The surface this binder covers on its target, a thioredoxin domain-containing protein from Pseudomonadota, runs from an alanine-rich loop near the N-terminus across a proline-bearing loop to a neighbouring helix and strands. The 66-residue minibinder meets it with an opening loop and two helices.

Target sequence: MALAACVAAAGELKPVKGTIVAGDFVARDLSGRAVKFAELRGRVILLNFWATWCPPCRKEMPSMERLHQRYRERGLVVLALSQDQAGSGEVKAFVDGLKLTFPVWHDRDGLVGRQYSIPGVPTSYLIGRDGRVAYRALGEYDWDGNEARRAVEALLGG

Starting binder: DDNNYVFKDEELKYRFYAFLMYLPQEIVFYYAFKIGKKLGLSKKTIEKIAFKILAKINKKIIKLIN

Modelled complex:
């Protein structure tokens, strides 16, 4: 069973040291269709691991949506991977209720979360156009603040 | 495959820290609900108290991961 603790403390956006390549994976969208992470190559990606039962995950989602709207036309993809063991219908209802417009995929068996060694949720990675993991945030984070915007803009220009 | 981890050199470390977050969460919630129900506290209030306690523990673990 994948271990998924709810990270109660506020997080910080930390640079990832060394050269860490974001691993490819296949998951399911909320309609149950297979979706391939590799098709996002060349984009700056905010890869977010979350669950509907996780209050700090829910708290950061509005700022994540604002970041998505600000940069979607410039090459940012926000991609949220639900760690919920419940069916995709429950995840979809939550997404619709928050009016989220970025893609949400379902990592129902937790395999992608394990591949990325998440210590809990929410965990997020900013991945550059070259496929390298540039930043990690463990715990809730303000994705619409100046720090997040500067990090995203640096990756978009690189 | 067991060797497809993105953070290969740190996988066991992150798994250990995930456990260190998970175990206190189970313990704190168990006692918070046990005591809170005796005191007549709502579920929402009990959860709020439990997350406050866990935030201090999680902050220390996050520092170790970073």
């Amino acid at each position: 069973m994948a271990l998924a603790a709810c990270v109660a403390a506020a997080g910080e956006l930390k640079p990832v040291k060394g050269t860490i390549v974001a691993g490819d994976f296949v998951a399911r969208d909320l309609s149950g269709r297979a979706v391939k992470f590799a098709e996002l190559r060349g984009r700056v990606i905010l890869l977010n691991f979350w669950a509907t039962w996780c209050p700090p995950c829910r708290k950061e989602m509005p700022s994540m949506e604002r970041l998505h709207q600000r940069y979607r036309e410039r090459g940012l993809v926000v991609l949220a991977l639900s760690q919920d063991q419940a069916g995709s219908g429950e995840v979809k209802a939550f997404v619709d209720g928050l009016k989220l417009t970025f893609p949400v995929w379902h990592d129902r068996d937790g395999l992608v979360g394990r591949q990325y060694s998440i210590p809990g949720v929410p965990t997020s990675y900013l991945i550059g156009r070259d496929g390298r993991v540039a930043y990690r945030a463990l715990g809730e984070y303000d994705w619409d603040g100046n720090e997040a915007r500067r990090a995203v803009e640096a990756l978009l220009g690189g | 495959d067991d060797n497809n981890y993105v953070f290969k050199d740190e996988e066991l470390k992150y798994r250990f820290y995930a456990f260190l977050m998970y175990l206190p969460q189970e313990i704190v919630f168990y006692y918070a609900f046990k005591i809170g129900k005796k005191l007549g506290l709502s579920k929402k209030t009990i959860e709020k108290i439990a997350f406050k306690i866990l935030a201090k523990i999680n902050k220390k673990i996050i520092k170790l991961i970073n």

Structures and outcomes here are computed, not measured, with each edit's effect inferred from how a model scores the interface. Each trial starts from the best design so far, the baseline, and all edits are in the binder.

What does A18I do in the first helix?

Prediction: It greatly impairs binding. The binder's A18 rests against target P119, and isoleucine may be too bulky there, though the variant cannot be placed reliably enough to tell.

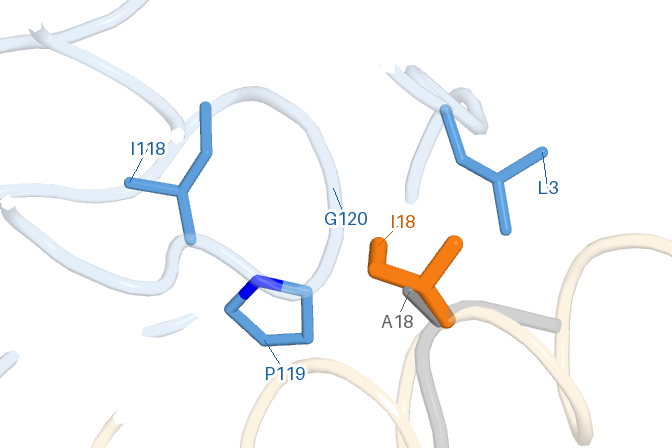
A18I, overlaid on the baseline's pose near target L3, I118, P119 and G120, with the old side chain gray, the new one orange and target residues blue. Dashes in these pictures mark polar contacts in a single prediction; the description keeps to bonds found in a majority of the models.

What about N58Q, which lengthens an amide side chain in the second helix?

Prediction: It is far superior by the score and becomes the baseline. Asparagine hydrogen-bonds to the backbone of target A8; glutamine keeps that bond, adds one to the backbone of target C6 and lies against V7. The extra methylene probably provides the reach to hold more of this loop.

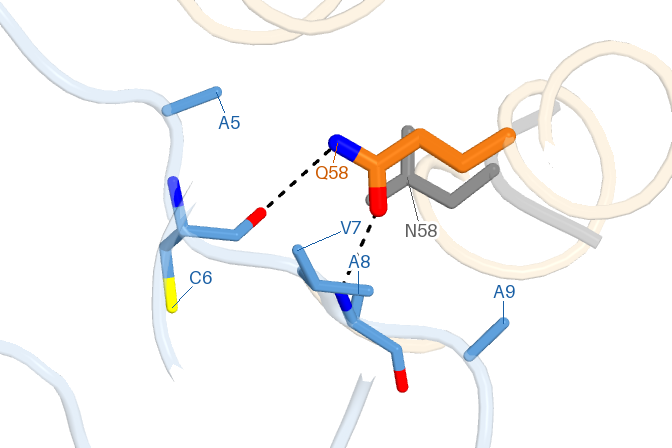
N58Q beside the target's A5 to A9.

How do Y22M and Q58Y fare together?

Prediction: The pair is far inferior by the score. At binder position 22, methionine trades target L3 for A4 while keeping A5. Tyrosine at 58 still meets target V7 but loses the backbone hydrogen bonds, a likely cost, although neither edit is tested alone.

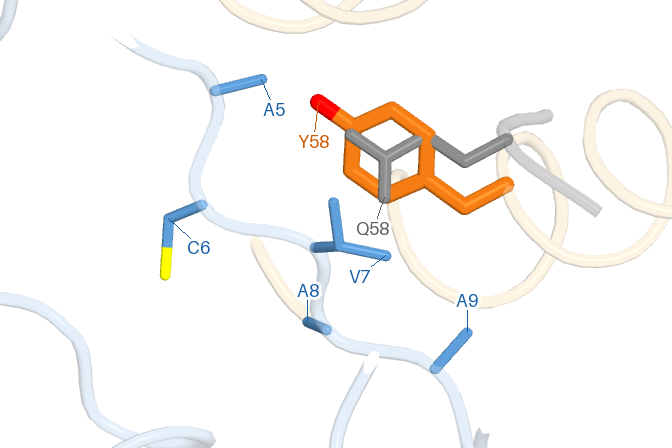
Q58Y beside the target's A5 to A9.

Suppose Y14E puts an acid opposite the target's R136?

Prediction: Binding is greatly impaired. Tyrosine lies against target S117 and R136 and hydrogen-bonds to the arginine. Glutamate keeps the S117 contact and forms a salt bridge with R136, while binder I65 loses its backbone hydrogen bond to that residue. A charge pair apparently cannot replace what the ring provides.

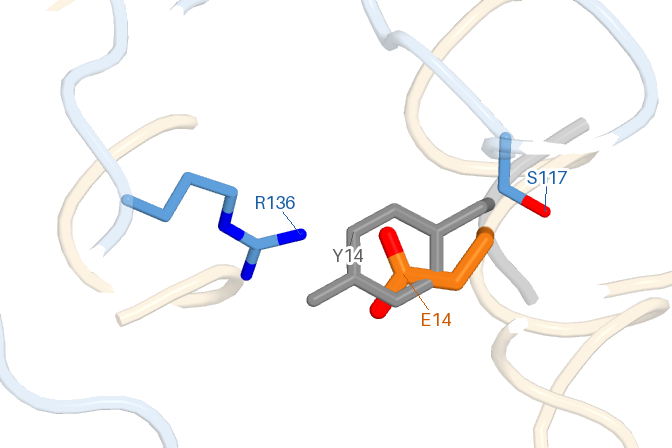
Y14E with target S117 and R136.

What follows when A18G removes a methyl group?

Prediction: The design is inferior by the score. Glycine only grazes target P119, where alanine sits snugly. Together with the isoleucine trial, this suggests a space suited to a methyl, and glycine may also loosen the helix.

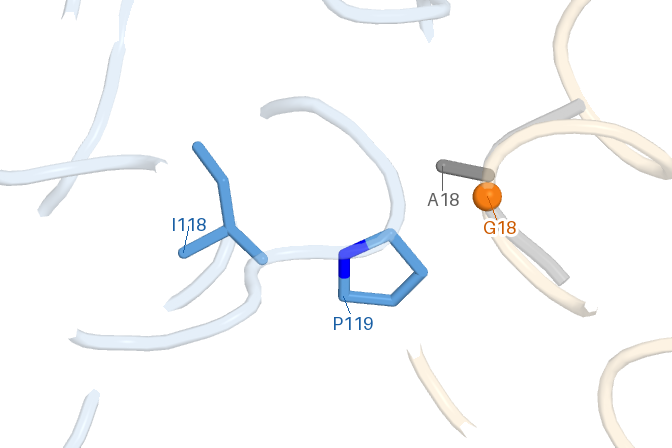
A18G with target I118 and P119.

How does I62M do, late in the second helix?

Prediction: It impairs binding. Isoleucine only brushes target V7, A9 and L138, whereas methionine settles against them, but binder I65 loses its backbone hydrogen bond to target R136. That loss, or the cost of ordering a flexible side chain, may outweigh the added packing.

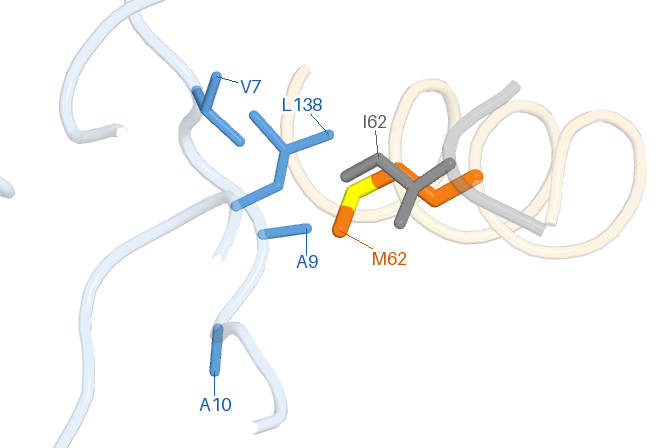
I62M among target V7, A9, A10 and L138.

Does the hydroxyl added by F51Y matter?

Prediction: Binding is essentially unchanged, and the baseline keeps phenylalanine. Either ring contacts target C6 and P55, and tyrosine's loss of contact with target A8 seems to cost little.

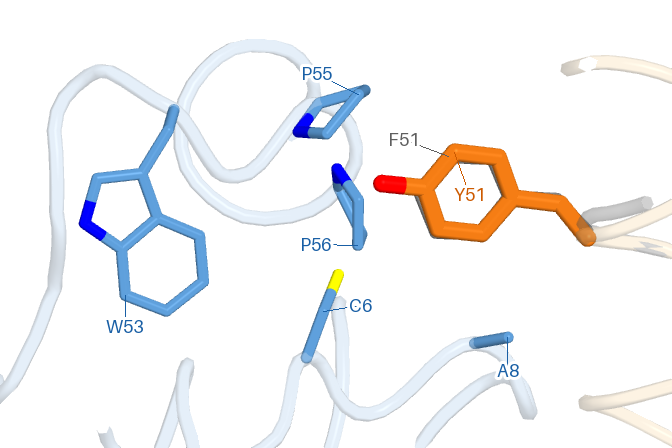
F51Y near target C6, A8, W53, P55 and P56.

What comes of combining Y14H, Y17F and K59L?

Prediction: The combination is far inferior by the score. The binder's F17 gains packing against target P119 and L138, and position 59 stays at the fringe of target A9. Histidine, however, gives up tyrosine's contacts with target R136, and binder I65 loses its hold on target P119 and R136. These losses plausibly dominate, but no single edit can be blamed.

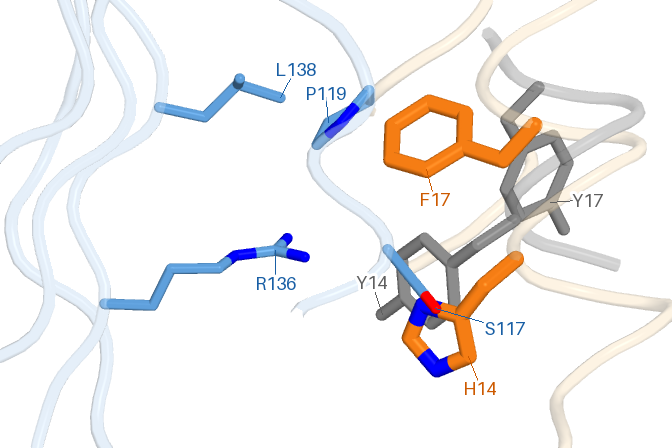
Y14H and Y17F with target S117, P119, R136 and L138.

And two serines, P24S and A32S?

Prediction: They improve binding, and both enter the baseline. Neither position has a lasting contact with the target before or after, yet binder Q25 now meets target A5, and binder I62 meets target L138. A small adjustment of the binder's fold could be responsible, with either edit contributing.

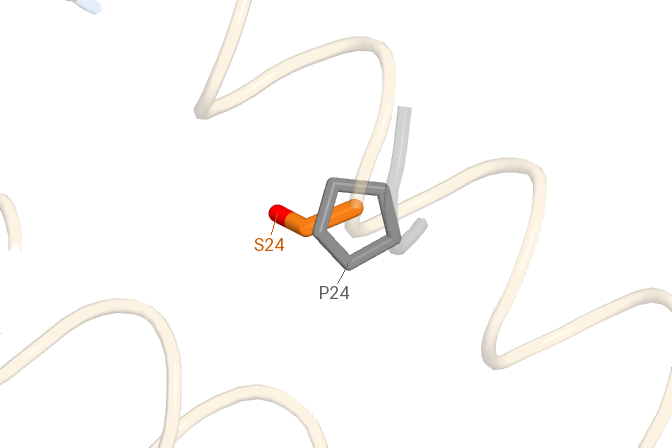
P24S, with no target residue close enough to draw.

What if L54I moves a side chain's branch closer to the backbone?

Prediction: The isomer is inferior by the score. Leucine presses against target A8, which isoleucine hardly reaches. Binder Q58 gains a hydrogen bond to the backbone of target A9, apparently too little to compensate.

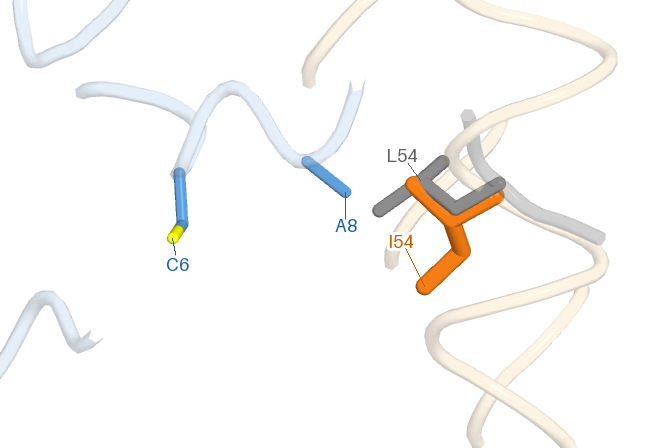
L54I with target C6 and A8.

Where do F7H and Q58V take the design?

Prediction: Together they greatly impair binding. In the baseline, binder F7 nestles among target I20, Y116 and Y125, and binder Q58 bonds to the target's backbone. Histidine is more polar than phenylalanine, and valine's side chain cannot hydrogen-bond. Both sites may suffer, but the variant has no dependable placement to confirm it.

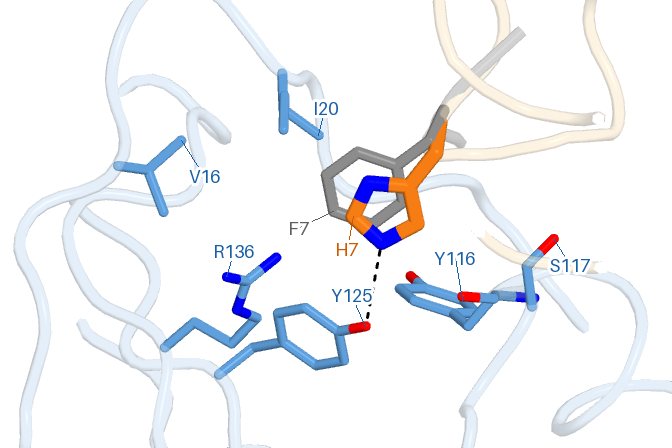
F7H near target I20, Y116, Y125 and their neighbours.

What is the effect of N4Y, R15D and M21I?

Prediction: This set is far inferior by the score. The binder's Y4 hydrogen-bonds to the backbone of target L111, and D15 turns a like-charge pairing with target R114 into a salt bridge. Meanwhile binder position 21 shifts from target V7 to P119, and binder Y22, Q25 and A55 lose contacts along the target's N-terminal loop. The polar gains seem not to repay a looser hold there.

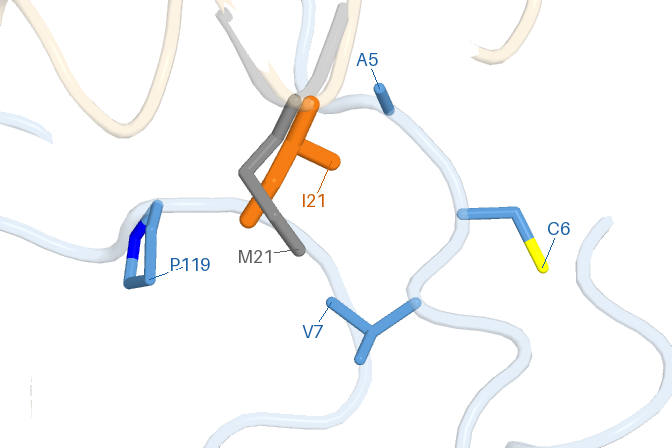
M21I with target A5, C6, V7 and P119.

How does the interface take Q25M, A55V and Q58W?

Prediction: Binding is severely impaired. Both baseline glutamines hydrogen-bond to the backbone of the target's N-terminal loop, and binder A55 fits against target A8 and A9. Lost amides and added bulk are plausible causes, though the new complex is too uncertain for its contacts to be read.

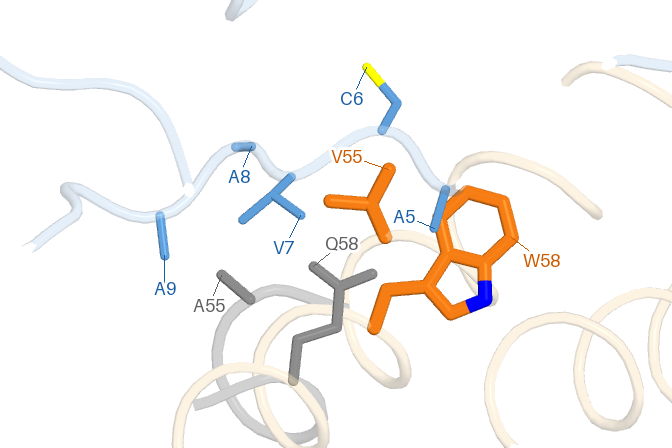
Q58W and A55V beside the target's A5 to A9.

What about N4R, M21V and F51W?

Prediction: By the score, the result is inferior. Binder position 4 still only skims target Q115, and tryptophan keeps phenylalanine's partners. Valine at 21 lacks methionine's firm contact with target V7, and binder A55 leaves target A9. This resembles the M21I variant and hints that reach matters at 21, although neither trial isolates it.

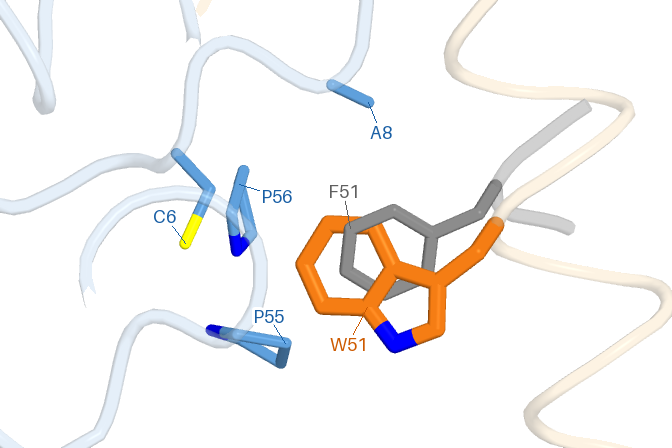
F51W with target C6, A8, P55 and P56.

What happens at the binder's C-terminal end with I62L and N66D?

Prediction: The pair impairs binding. Leucine retains the contact with target L138, and aspartate forms a salt bridge with target R136, which asparagine only brushes. Binder A55 loses target A9, but the contacts offer no clear explanation.

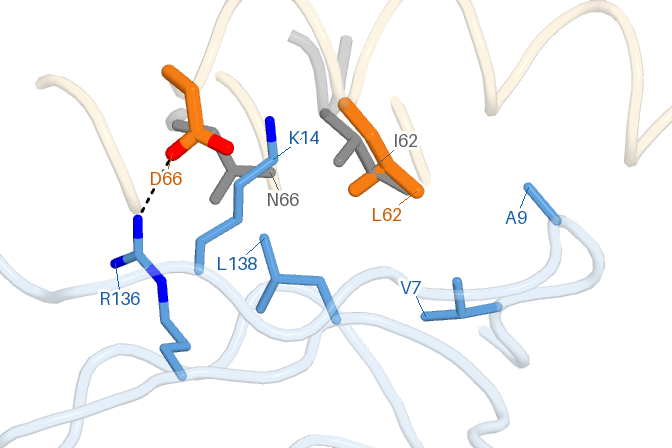
I62L and N66D near target V7, A9, K14, R136 and L138.

Suppose F7R and Y14Q exchange two rings for polar side chains?

Prediction: The variant is inferior by the score. Arginine loses target Y116 and Y125 and scarcely meets I20, while glutamine only grazes target S117 and R136. Binder N66 gains a hydrogen bond to target R136, but binder Y5 loses its packing and V6 its backbone bond to target Q115. One or both rings may help seat the opening loop.

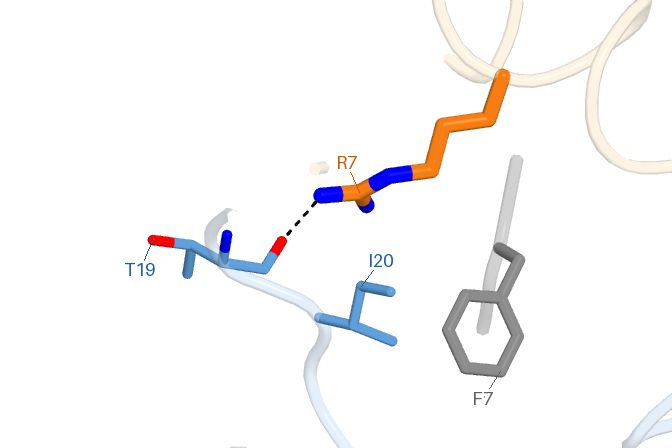
F7R near target T19 and I20, with the old binder overlaid on the new pose.

What does an amide do in leucine's place, in L54N?

Prediction: It impairs binding. Asparagine still contacts target A8, but binder F51 slips from target C6 and P55 to P56, and binder Q58 loses its packing against target V7. Since isoleucine also falls short, leucine's particular shape and its preference for helices may both count.

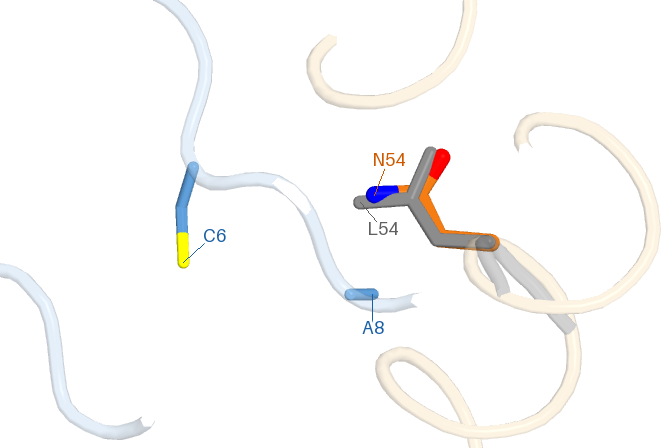
L54N with target C6 and A8.

How do Y5E, V6I and E11Q compare with the baseline?

Prediction: They are about level by the score and are not kept. The binder's E5 still lies against target R114 and Q115, and I6 preserves the backbone hydrogen bond to target Q115 while shifting some packing to I20. Position 11 loses only a glancing contact with target S117. The main interactions survive, which may explain the tolerance.

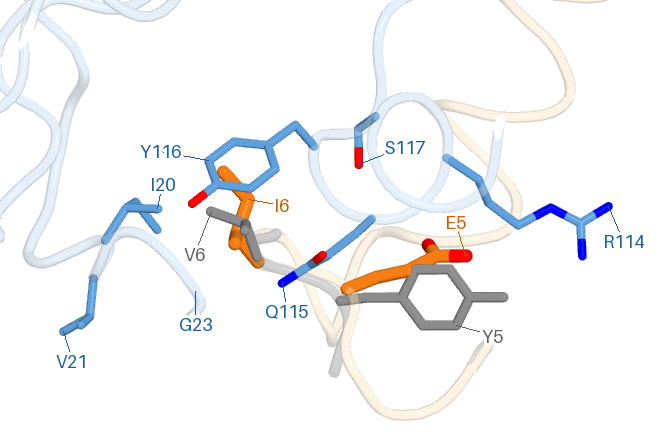
V6I and Y5E near target I20, R114, Q115 and Y116.

What do L12P, K43D and L64K bring?

Prediction: They improve binding and are carried into the baseline. None has a steady contact with the target before or after, so the contacts do not explain the gain. Effects on helix ends or surface charge are possible, and the edits' shares cannot be separated.

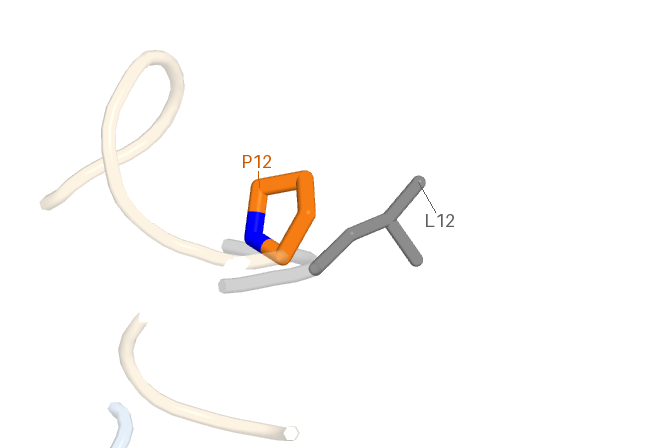
L12P, with no target residue near enough to show.

The best design overall carries L12P, P24S, A32S, K43D, N58Q and L64K. It is predicted to bind far better than the starting design, and its interface is modelled with confidence.

Final binder: DDNNYVFKDEEPKYRFYAFLMYLSQEIVFYYSFKIGKKLGLSDKTIEKIAFKILAKIQKKIIKKIN

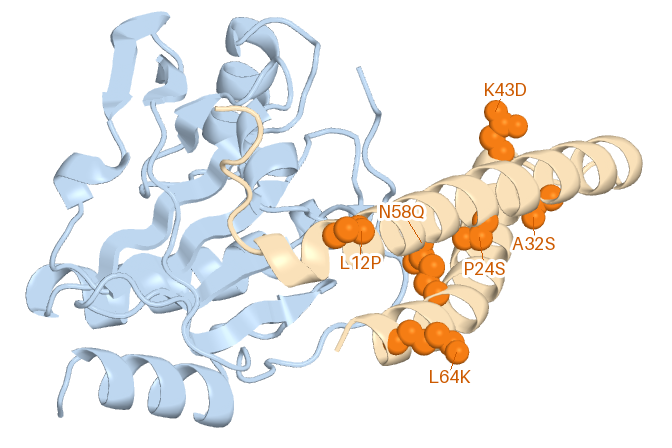
The final complex, with the target pale blue, the binder pale orange and side chains that differ from the start as orange spheres.

What, then, does this target want from a binder? The predictions favor amides that reach the backbone of its N-terminal loop, above all glutamine at binder position 58, which bonds to target C6 and A8. Binder Q25 also bonds to that loop, though it is never edited alone. Around these they favor fitted nonpolar side chains: leucine at 54 against target A8, phenylalanine or tyrosine at 51 against target C6 and P55, alanine at 18 against target P119 and isoleucine at 62 beside target L138. Tyrosine is preferred at 14, facing target S117 and R136. Combined edits lend less direct support to binder F7, M21 and A55, while positions 5 and 6 tolerate some change with the backbone bond to target Q115 intact.

The predictions argue against adding bulk or removing the methyl at 18, giving up the amide at 58, and trading established packing for charge pairs, since every variant with a new salt bridge is inferior by the score. They also favor exploring positions away from the interface, where edits can improve predicted binding without any steady contact with the target.